Interviewer: The target is the putative N-acetyltransferase YjaB from Mycobacterium basiliense: MGNTKRFASFGHRPQPVGEGKRDDGRVVGAVYRRAKTADKIRVEGRTYVVVAASTVRSQAVTRPHVELRPCLGAEEYPTLVRIWRSAIDATHGFVRPEHLARIEDRLPREFLPAVNLTVALVDGRPVGFAGVTADKLEMLFVDDDFRGKGIGTVLLNAARQRDPHLLVDVNEQNTQAVDFYRRRGFASIGRSAVDGDGLPYPLLHLQISSPS

The starting design is a 65-residue minibinder: MDYEERMRRLEEMLDRLDELAESGNSPEYRKAVRKFIRFMMRRFGPFPSFSFLNSASADDDDSEE

Co-folded model of the target and the binder:
């Protein structure tokens, strides 16, 4: 409980350059760094219309205040399952529904109890979580409705502070995840040409390479 | 491997968990649980490469997209 406020005070406050609206008119918050002079920008495959900066100042940067705490225990697992399902459903059906149902059924009984859980909250609402074992990040999920607000970075940084030798394994083919970790100070310390089952899916073994 | 082979692999891992769970909470079962968690994280979290663009760029104020 007491550790959550340390991360909430981290000073990541870029100035917005405009307010983002989706093609369907949905307002999604401030747009910054990417919207230099363009009336439209693309973020995560979505197109936004940049509005006047003075209007955005009254509606402020939408990067929320994120609080972190340990998971409250098994009674909170249903909430974490909902967050996980939101994040996985955003993959647009890559995993077949019958497999998702089996994973969802096992998550609170088997998978969540197997890791040390940290929960991220916005306005008291759980919106993300990370799971670690002794030295490895095993889970990192953010509710899709709260995606793009820095919550994943806050969770990752908390895990790094608790374990400065934190390890992450990632398929080499998952280039977006590789880029995410590398931008945050992780570097490859090894590579396995095959995955844990001996199949030709190379793994990168990442670890924080330098303190920031 | 292609999509169908990856889904067959996922089903095999889930079936293996079911089989091992019938024997109780053995060390082999616990190892299989951790193996499955790592498989899912390596393939699907935090930023699956096959979904719509994830929030990796938007989660980091230095991201470009």
């Amino acid at each position: 409980m007491g550790n959550t406020k340390r991360f909430a005070s981290f000073g990541h406050r870029p100035q917005p350059v405009g307010e983002g609206k989706r093609d369907d008119g949905r307002v999604v918050g401030a747009v910054y760094r990417r919207a230099k002079t363009a009336d439209k920008i693309r973020v995560e495959g979505r197109t936004y219309v940049v509005v006047a900066a003075s209007t955005v100042r009254s509606q402020a940067v939408t990067r929320p205040h994120v609080e972190l705490r340990p998971c409250l225990g098994a009674e909170e697992y249903p909430t974490l399952v909902r967050i996980w399902r939101s994040a996985i459903d955003a993959t647009h059906g890559f995993v077949r529904p019958e497999h998702l149902a089996r994973i969802e059924d096992r998550l609170p009984r088997e998978f969540l109890p197997a890791v040390n859980l940290t929960v991220a909250l916005v306005d008291g609402r759980p919106v993300g979580f990370a799971g670690v074992t002794a030295d490895k990040l095993e889970m990192l999920f953010v509710d899709d409705d709260f995606r793009g607000k820095g919550i994943g970075t806050v969770l990752l940084n908390a895990a790094r502070q608790r374990d400065p030798h934190l390890l992450v394994d990632v398929n080499e083919q998952n280039t977006q995840a590789v880029d995410f970790y590398r931008r945050r100070g992780f570097a490859s310390i090894g590579r396995s040409a095959v995955d844990g089952d001996g199949l030709p899916y190379p793994l990168l073994h990442l670890q924080i390479s330098s303190p920031s | 491997m292609d999509y169908e082979e990856r889904m067959r692999r996922l089903e095999e891992m889930l079936d293996r968990l079911d089989e091992l769970a019938e024997s109780g909470n053995s060390p082999e079962y616990r190892k299989a649980v951790r193996k499955f968690i790592r498989f899912m994280m390596r393939r699907f979290g935090p930023f699956p490469s096959f979904s719509f663009l994830n929030s990796a760029s938007a989660d980091d104020d230095d991201s470009e997209e």

Where does it sit?

Designer: Its first helix lies along target His99, Arg102, Ile103 and Arg106. Its second runs from target Phe111 across the strand bearing Glu138, and its tail reaches target Thr91 and Phe180. Every structure and binding change here is computed by a model, not measured.

Interviewer: If the binder carries V33I+R42I, does binding get stronger?

Designer: Yes, much stronger by prediction, so this becomes the current lead. Both positions are in the second helix and keep their partners: Ile33 meets target Glu110 and Phe111, and Ile42 meets target Asp169 and Leu203. Isoleucine may fit these surfaces more snugly, but the pose also shifts, and neither mutation can take sole credit.

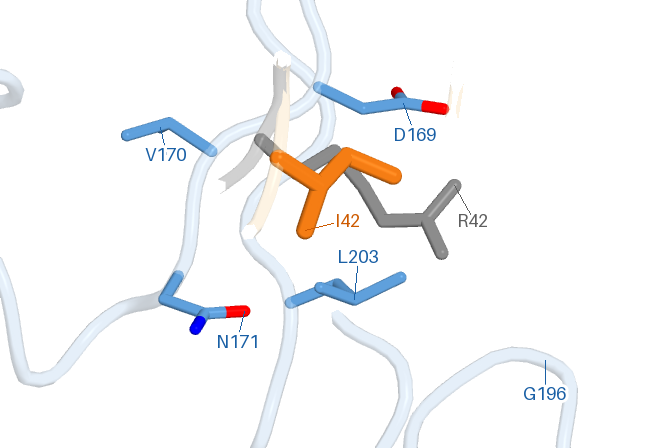
R42I, with the old side chain gray, the new one orange, and target residues including Asp169 and Leu203 blue. Dashes in these pictures mark polar contacts in a single prediction; the text goes by what most predictions agree on, which may be fewer bonds.

Interviewer: What happens to binding with A21F+E64D?

Designer: Predicted binding drops sharply. Phe21, in the first helix, only grazes target Arg109 and Glu110, while the tail's Asp64 loses a faint contact with target Gly148. The binder shifts and its Pro48 leaves target Ala87, but these small changes hardly explain the drop.

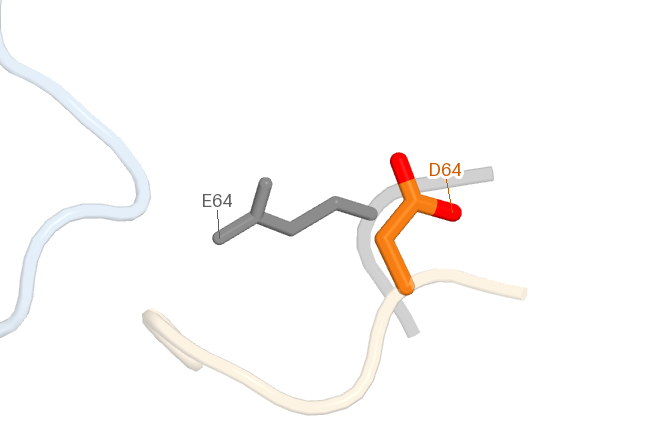
E64D, with no target residue close enough to draw.

Interviewer: Is the L14E+R38Q variant an improvement?

Designer: No, a large predicted regression, with no reliable placement of the binder. In the lead, the first helix's Leu14 nestles against target His99, Arg102 and Ile103, and the second helix's Arg38 forms a salt bridge with target Glu138. Charging a hydrophobic contact and neutralizing that arginine could each be costly.

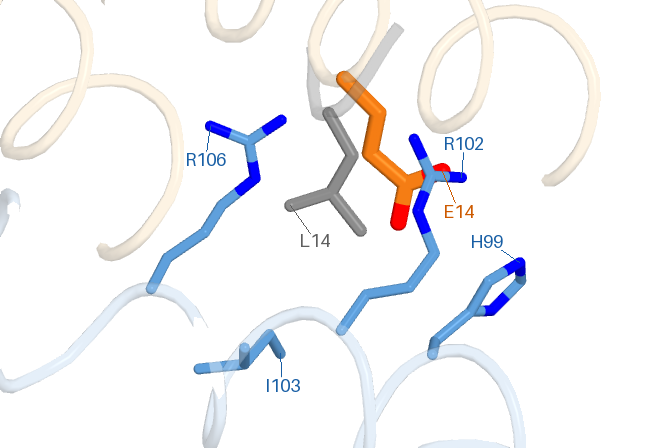
L14E on the earlier pose, beside target His99, Arg102, Ile103 and Arg106.

Interviewer: Is L10F+L14I bad news for binding?

Designer: Yes, very bad news in the prediction, which finds no convincing arrangement. Both first-helix leucines touch target His99 and Ile103 in the lead. A bulkier ring or branching nearer the backbone may spoil that fit even though the residues stay hydrophobic.

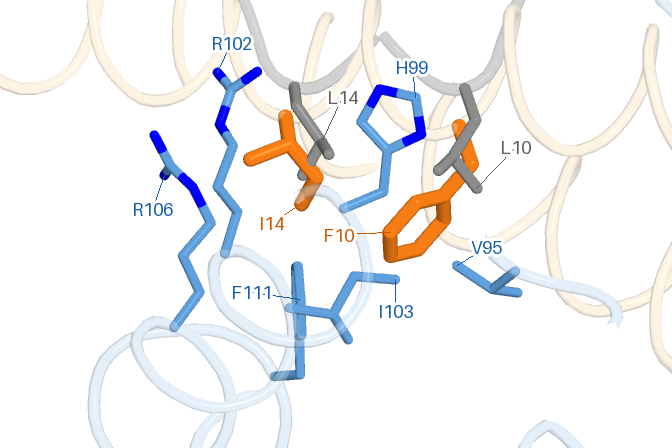
L10F+L14I on the earlier pose, near target Val95, His99, Arg102 and Ile103.

Interviewer: Would F50G+N54K strengthen binding?

Designer: Yes, it is predicted to, and both tail mutations join the current lead. Position 50 gives up target Tyr181 and just brushes Gln176, while Lys54 skims target Arg147. As the pose moves, binder Met41 gains target Met139 and binder Ile42 gains target Val170. Glycine's flexibility may let the tail settle differently, though nothing isolates its effect.

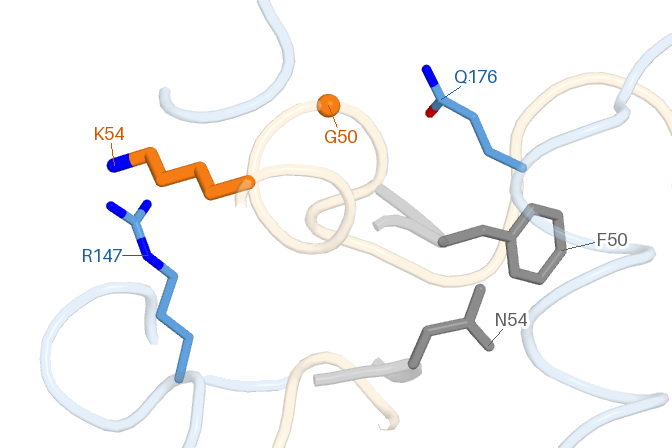
F50G+N54K, with target Arg147 and Gln176.

Interviewer: How does binding respond to K54Y+S63R?

Designer: It is expected to decrease greatly. Both tail positions have only marginal contacts before and after. The pose shifts, and binder Arg9 loses its salt bridge to target Asp195, but the local contacts don't reveal why.

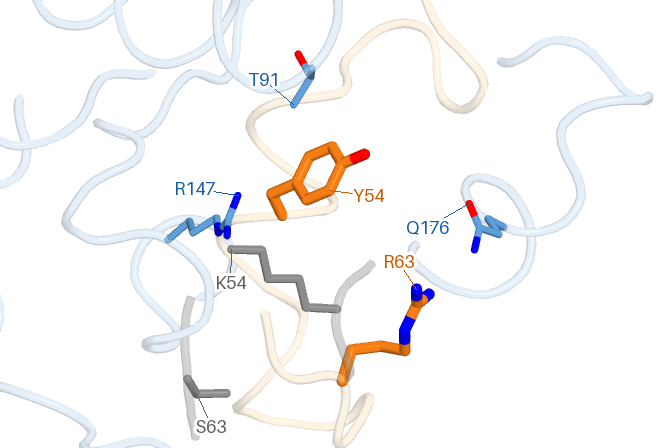
K54Y+S63R, with target Thr91, Arg147 and Gln176.

Interviewer: Does F36M+D60E improve on the current lead?

Designer: No, it is a major regression in the model. The second helix's Phe36 spans target Ile103 and Phe111, whereas methionine keeps only Phe111. Tail position 60 has no lasting contact either way, so I suspect the lost ring.

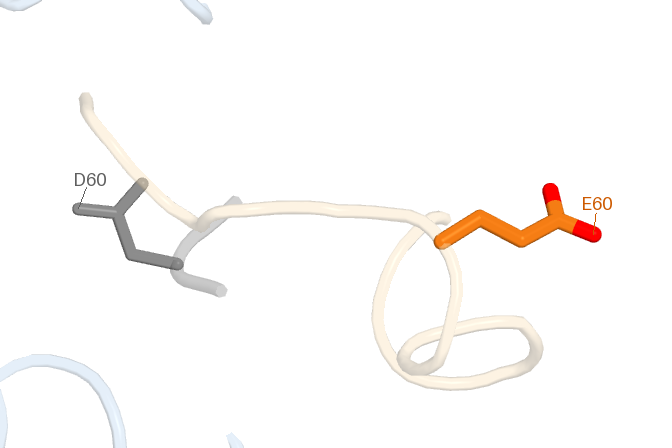
D60E, with no target residue near enough to show.

Interviewer: Is F36M+F52L bad news?

Designer: Yes, predicted binding is far weaker. This time Met36 reaches both target Ile103 and Phe111, so merely touching them may not replace a rigid aromatic ring. However, tail position 52 also loses target Gln176 and Phe180, and either mutation could be responsible.

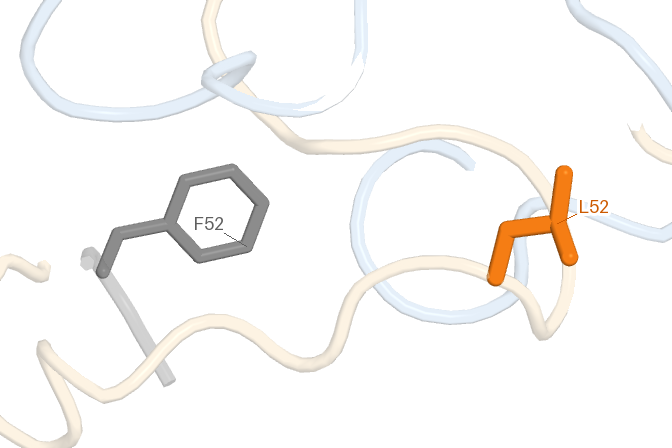
F52L, with no target residue within drawing range.

Interviewer: With F44H+D60E, does binding get stronger?

Designer: No, it is predicted to weaken greatly, and the binder's position becomes uncertain. Phe44, ending the second helix, rests against target Phe94 in the lead. The more polar histidine may suit that aromatic surface poorly, though D60E is not tested alone.

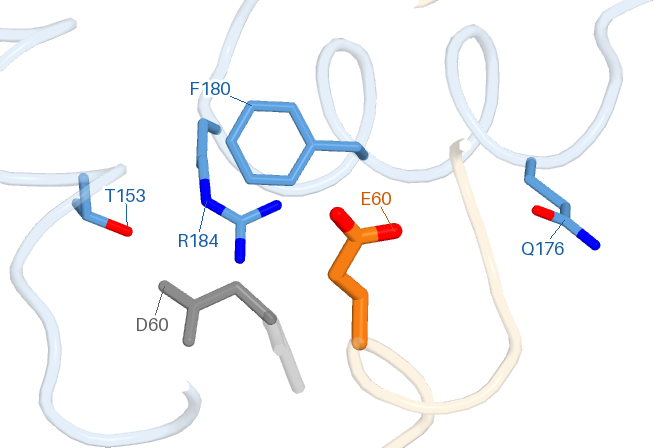
D60E on the earlier pose, with target Thr153, Gln176, Phe180 and Arg184.

Interviewer: Suppose we introduce Y3M+F47Y. What happens?

Designer: Computed binding decreases. The tail's Phe47 sits among target Ile88, Phe94 and Phe141, with backbone hydrogen bonds to target Leu140 and Val142. Tyrosine retains only a contact with Leu140, suggesting that its hydroxyl fits this greasy pocket badly. First-helix position 3 also trades target Arg96 for Phe94.

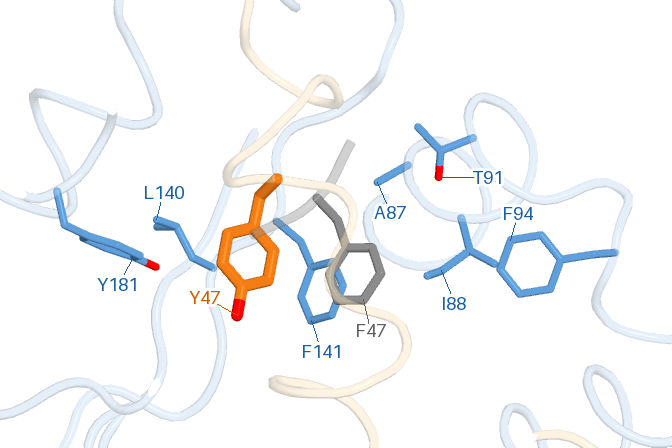
F47Y, with target Ile88, Phe94, Leu140 and Phe141.

Interviewer: Is L17W+K54D an improvement?

Designer: No, the model indicates a severe regression and cannot place the binder with confidence. The first helix's Leu17 fits against target Arg106 and Phe111, where tryptophan may be too large. Asp54 might be expected to suit nearby target Arg147, but any benefit is invisible in this pair.

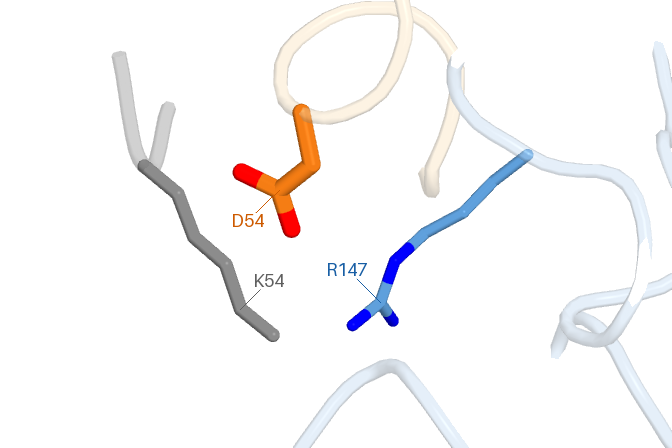
K54D on the earlier pose, beside target Arg147.

Interviewer: Is I33Y+M41Y bad news for the binder?

Designer: Yes, predicted binding is much worse, with no dependable pose. In the lead, Ile33 touches target Glu110 and Phe111, and Met41 lies along target Leu137, Glu138 and Met139. Tyrosine at either place may crowd the second helix off the surface.

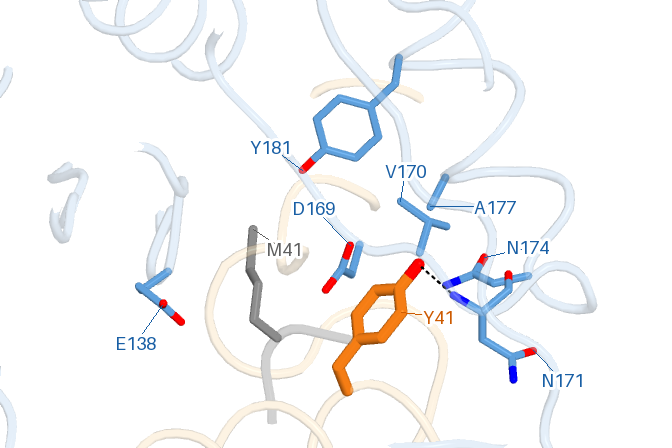
M41Y, with target residues including Glu138, Val170 and Tyr181.

Interviewer: Would binding strengthen with R43V+S63A?

Designer: No, it is expected to weaken instead. Arg43, late in the second helix, makes a backbone hydrogen bond to target Asn174. Valine loses that bond and touches target Tyr201, perhaps too little compensation. Ala63 gives up only a glancing tail contact.

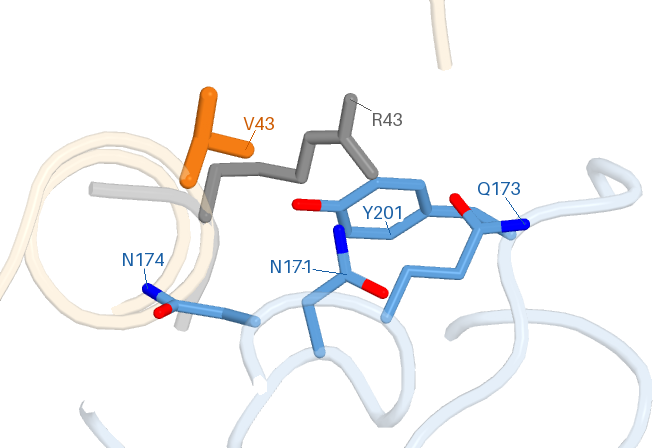
R43V, with target Asn171, Asn174 and Tyr201.

Interviewer: What does F36I+P46Y do to binding?

Designer: It falls steeply in the prediction, leaving no trustworthy pose. The aromatic ring against target Ile103 and Phe111 is gone again. Binder Pro46, near the start of the tail, normally tucks among target Leu140, Ala177, Phe180 and Tyr181, and tyrosine may lack both the compactness and the backbone rigidity for that spot.

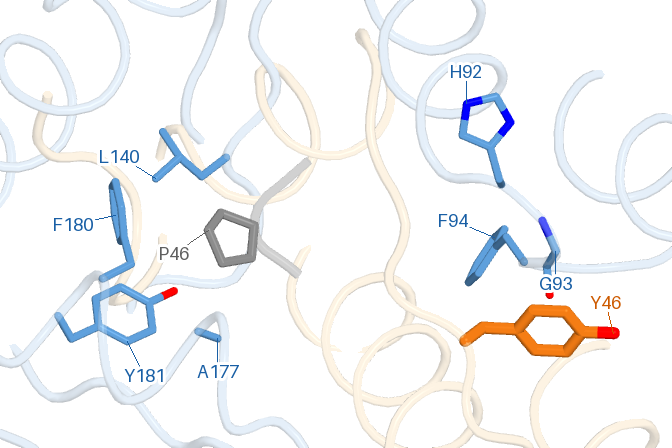
P46Y on the earlier pose, with target Leu140, Ala177, Phe180 and Tyr181.

Interviewer: Does L10V+M41A represent an improvement?

Designer: No, predicted binding is about the same, so the current lead stays. Position 10 swaps target Val95 and Ile103 for His99, and Ala41 keeps only target Glu138. New contacts, such as binder Ile37 with target Val115, may compensate. These positions seem to accept shrinking more readily than enlargement.

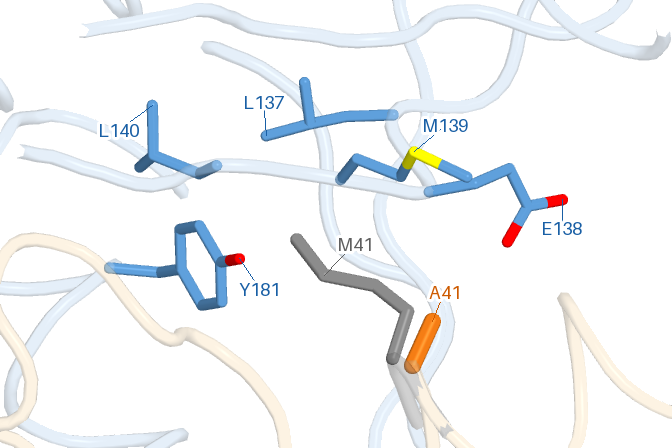
M41A, with target Leu137, Glu138 and Met139.

Interviewer: Is R34M+R43F bad news?

Designer: No, the prediction is good news, and this becomes the current lead. In the second helix, Arg34 has no stable partner, while Met34 reaches target Thr133 and Glu138. Phe43 keeps the backbone bond to target Asn174 and adds contacts with Asn171, Asp195 and Tyr201. Its broad ring may cover surface that valine cannot, although both mutations could contribute.

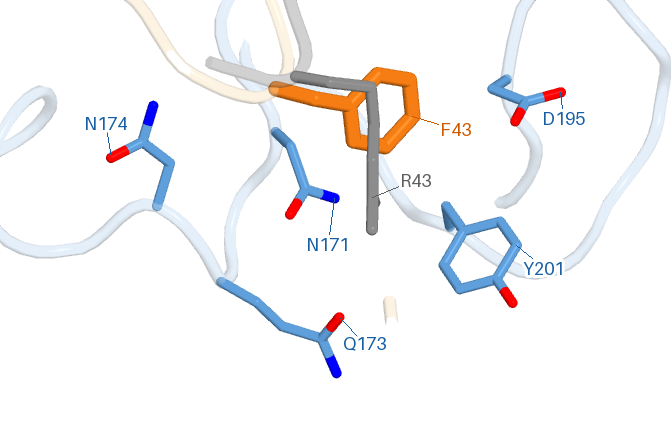
R43F, with target Asn171, Asn174, Asp195 and Tyr201.

Interviewer: If the binder carries S49E+S57K, is binding stronger?

Designer: No, modelled binding stays about level, and neither tail mutation is kept. Position 49 exchanges a backbone hydrogen bond with target Thr91 for contacts with Arg147 and Phe180 and a bond to the Gly148 backbone. Lys57, at a previously unengaged position, brings positive charge close to target Arg147, so gains and penalties may cancel.

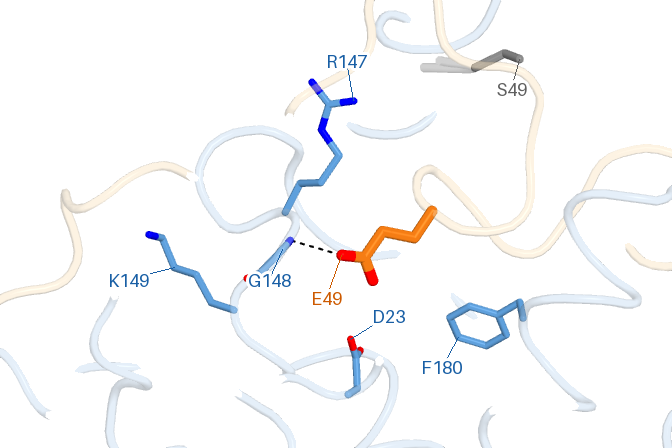
S49E, with target Arg147, Gly148 and Phe180.

Interviewer: Which design is best overall?

Designer: The one carrying V33I+R34M+R42I+R43F+F50G+N54K, predicted to bind far better than the start, with a confidently modelled interface: MDYEERMRRLEEMLDRLDELAESGNSPEYRKAIMKFIRFMMIFFGPFPSGSFLKSASADDDDSEE

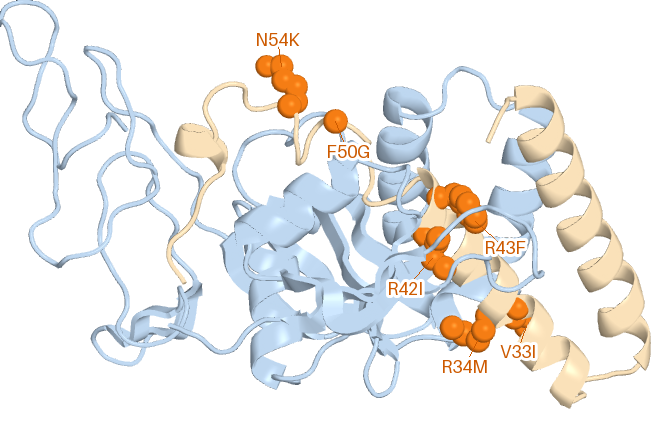
The final complex, with the target pale blue, the binder pale orange and the changed side chains as orange spheres.

Interviewer: What does this target want from a binder?

Designer: The predictions favor a hydrophobic face over target Ile103 and Phe111, formed by binder Leu14, Leu17, Ile33 and an aromatic Phe36. Salt bridges border the interface: binder Asp15 and Asp18 with target Arg102, binder Arg9 with target Asp195 and Asp197, and binder Arg38 with target Glu138.

They also favor hydrophobic residues over arginine along the second helix, specifically Met34, Ile42 and Phe43, though valine at 43 is not enough in its pairing. In the tail, they favor a compact Pro46 by target Phe180 and Tyr181, Phe47 in the pocket by target Ile88 and Phe141, and Gly50 together with Lys54.

Because the mutations come in pairs, individual lessons remain inferences. The changes to avoid appear to be bulky rings at binder positions 10, 17, 33, 41 and 46, added polarity at 14, 44 and 47, and loss of the ring at 36.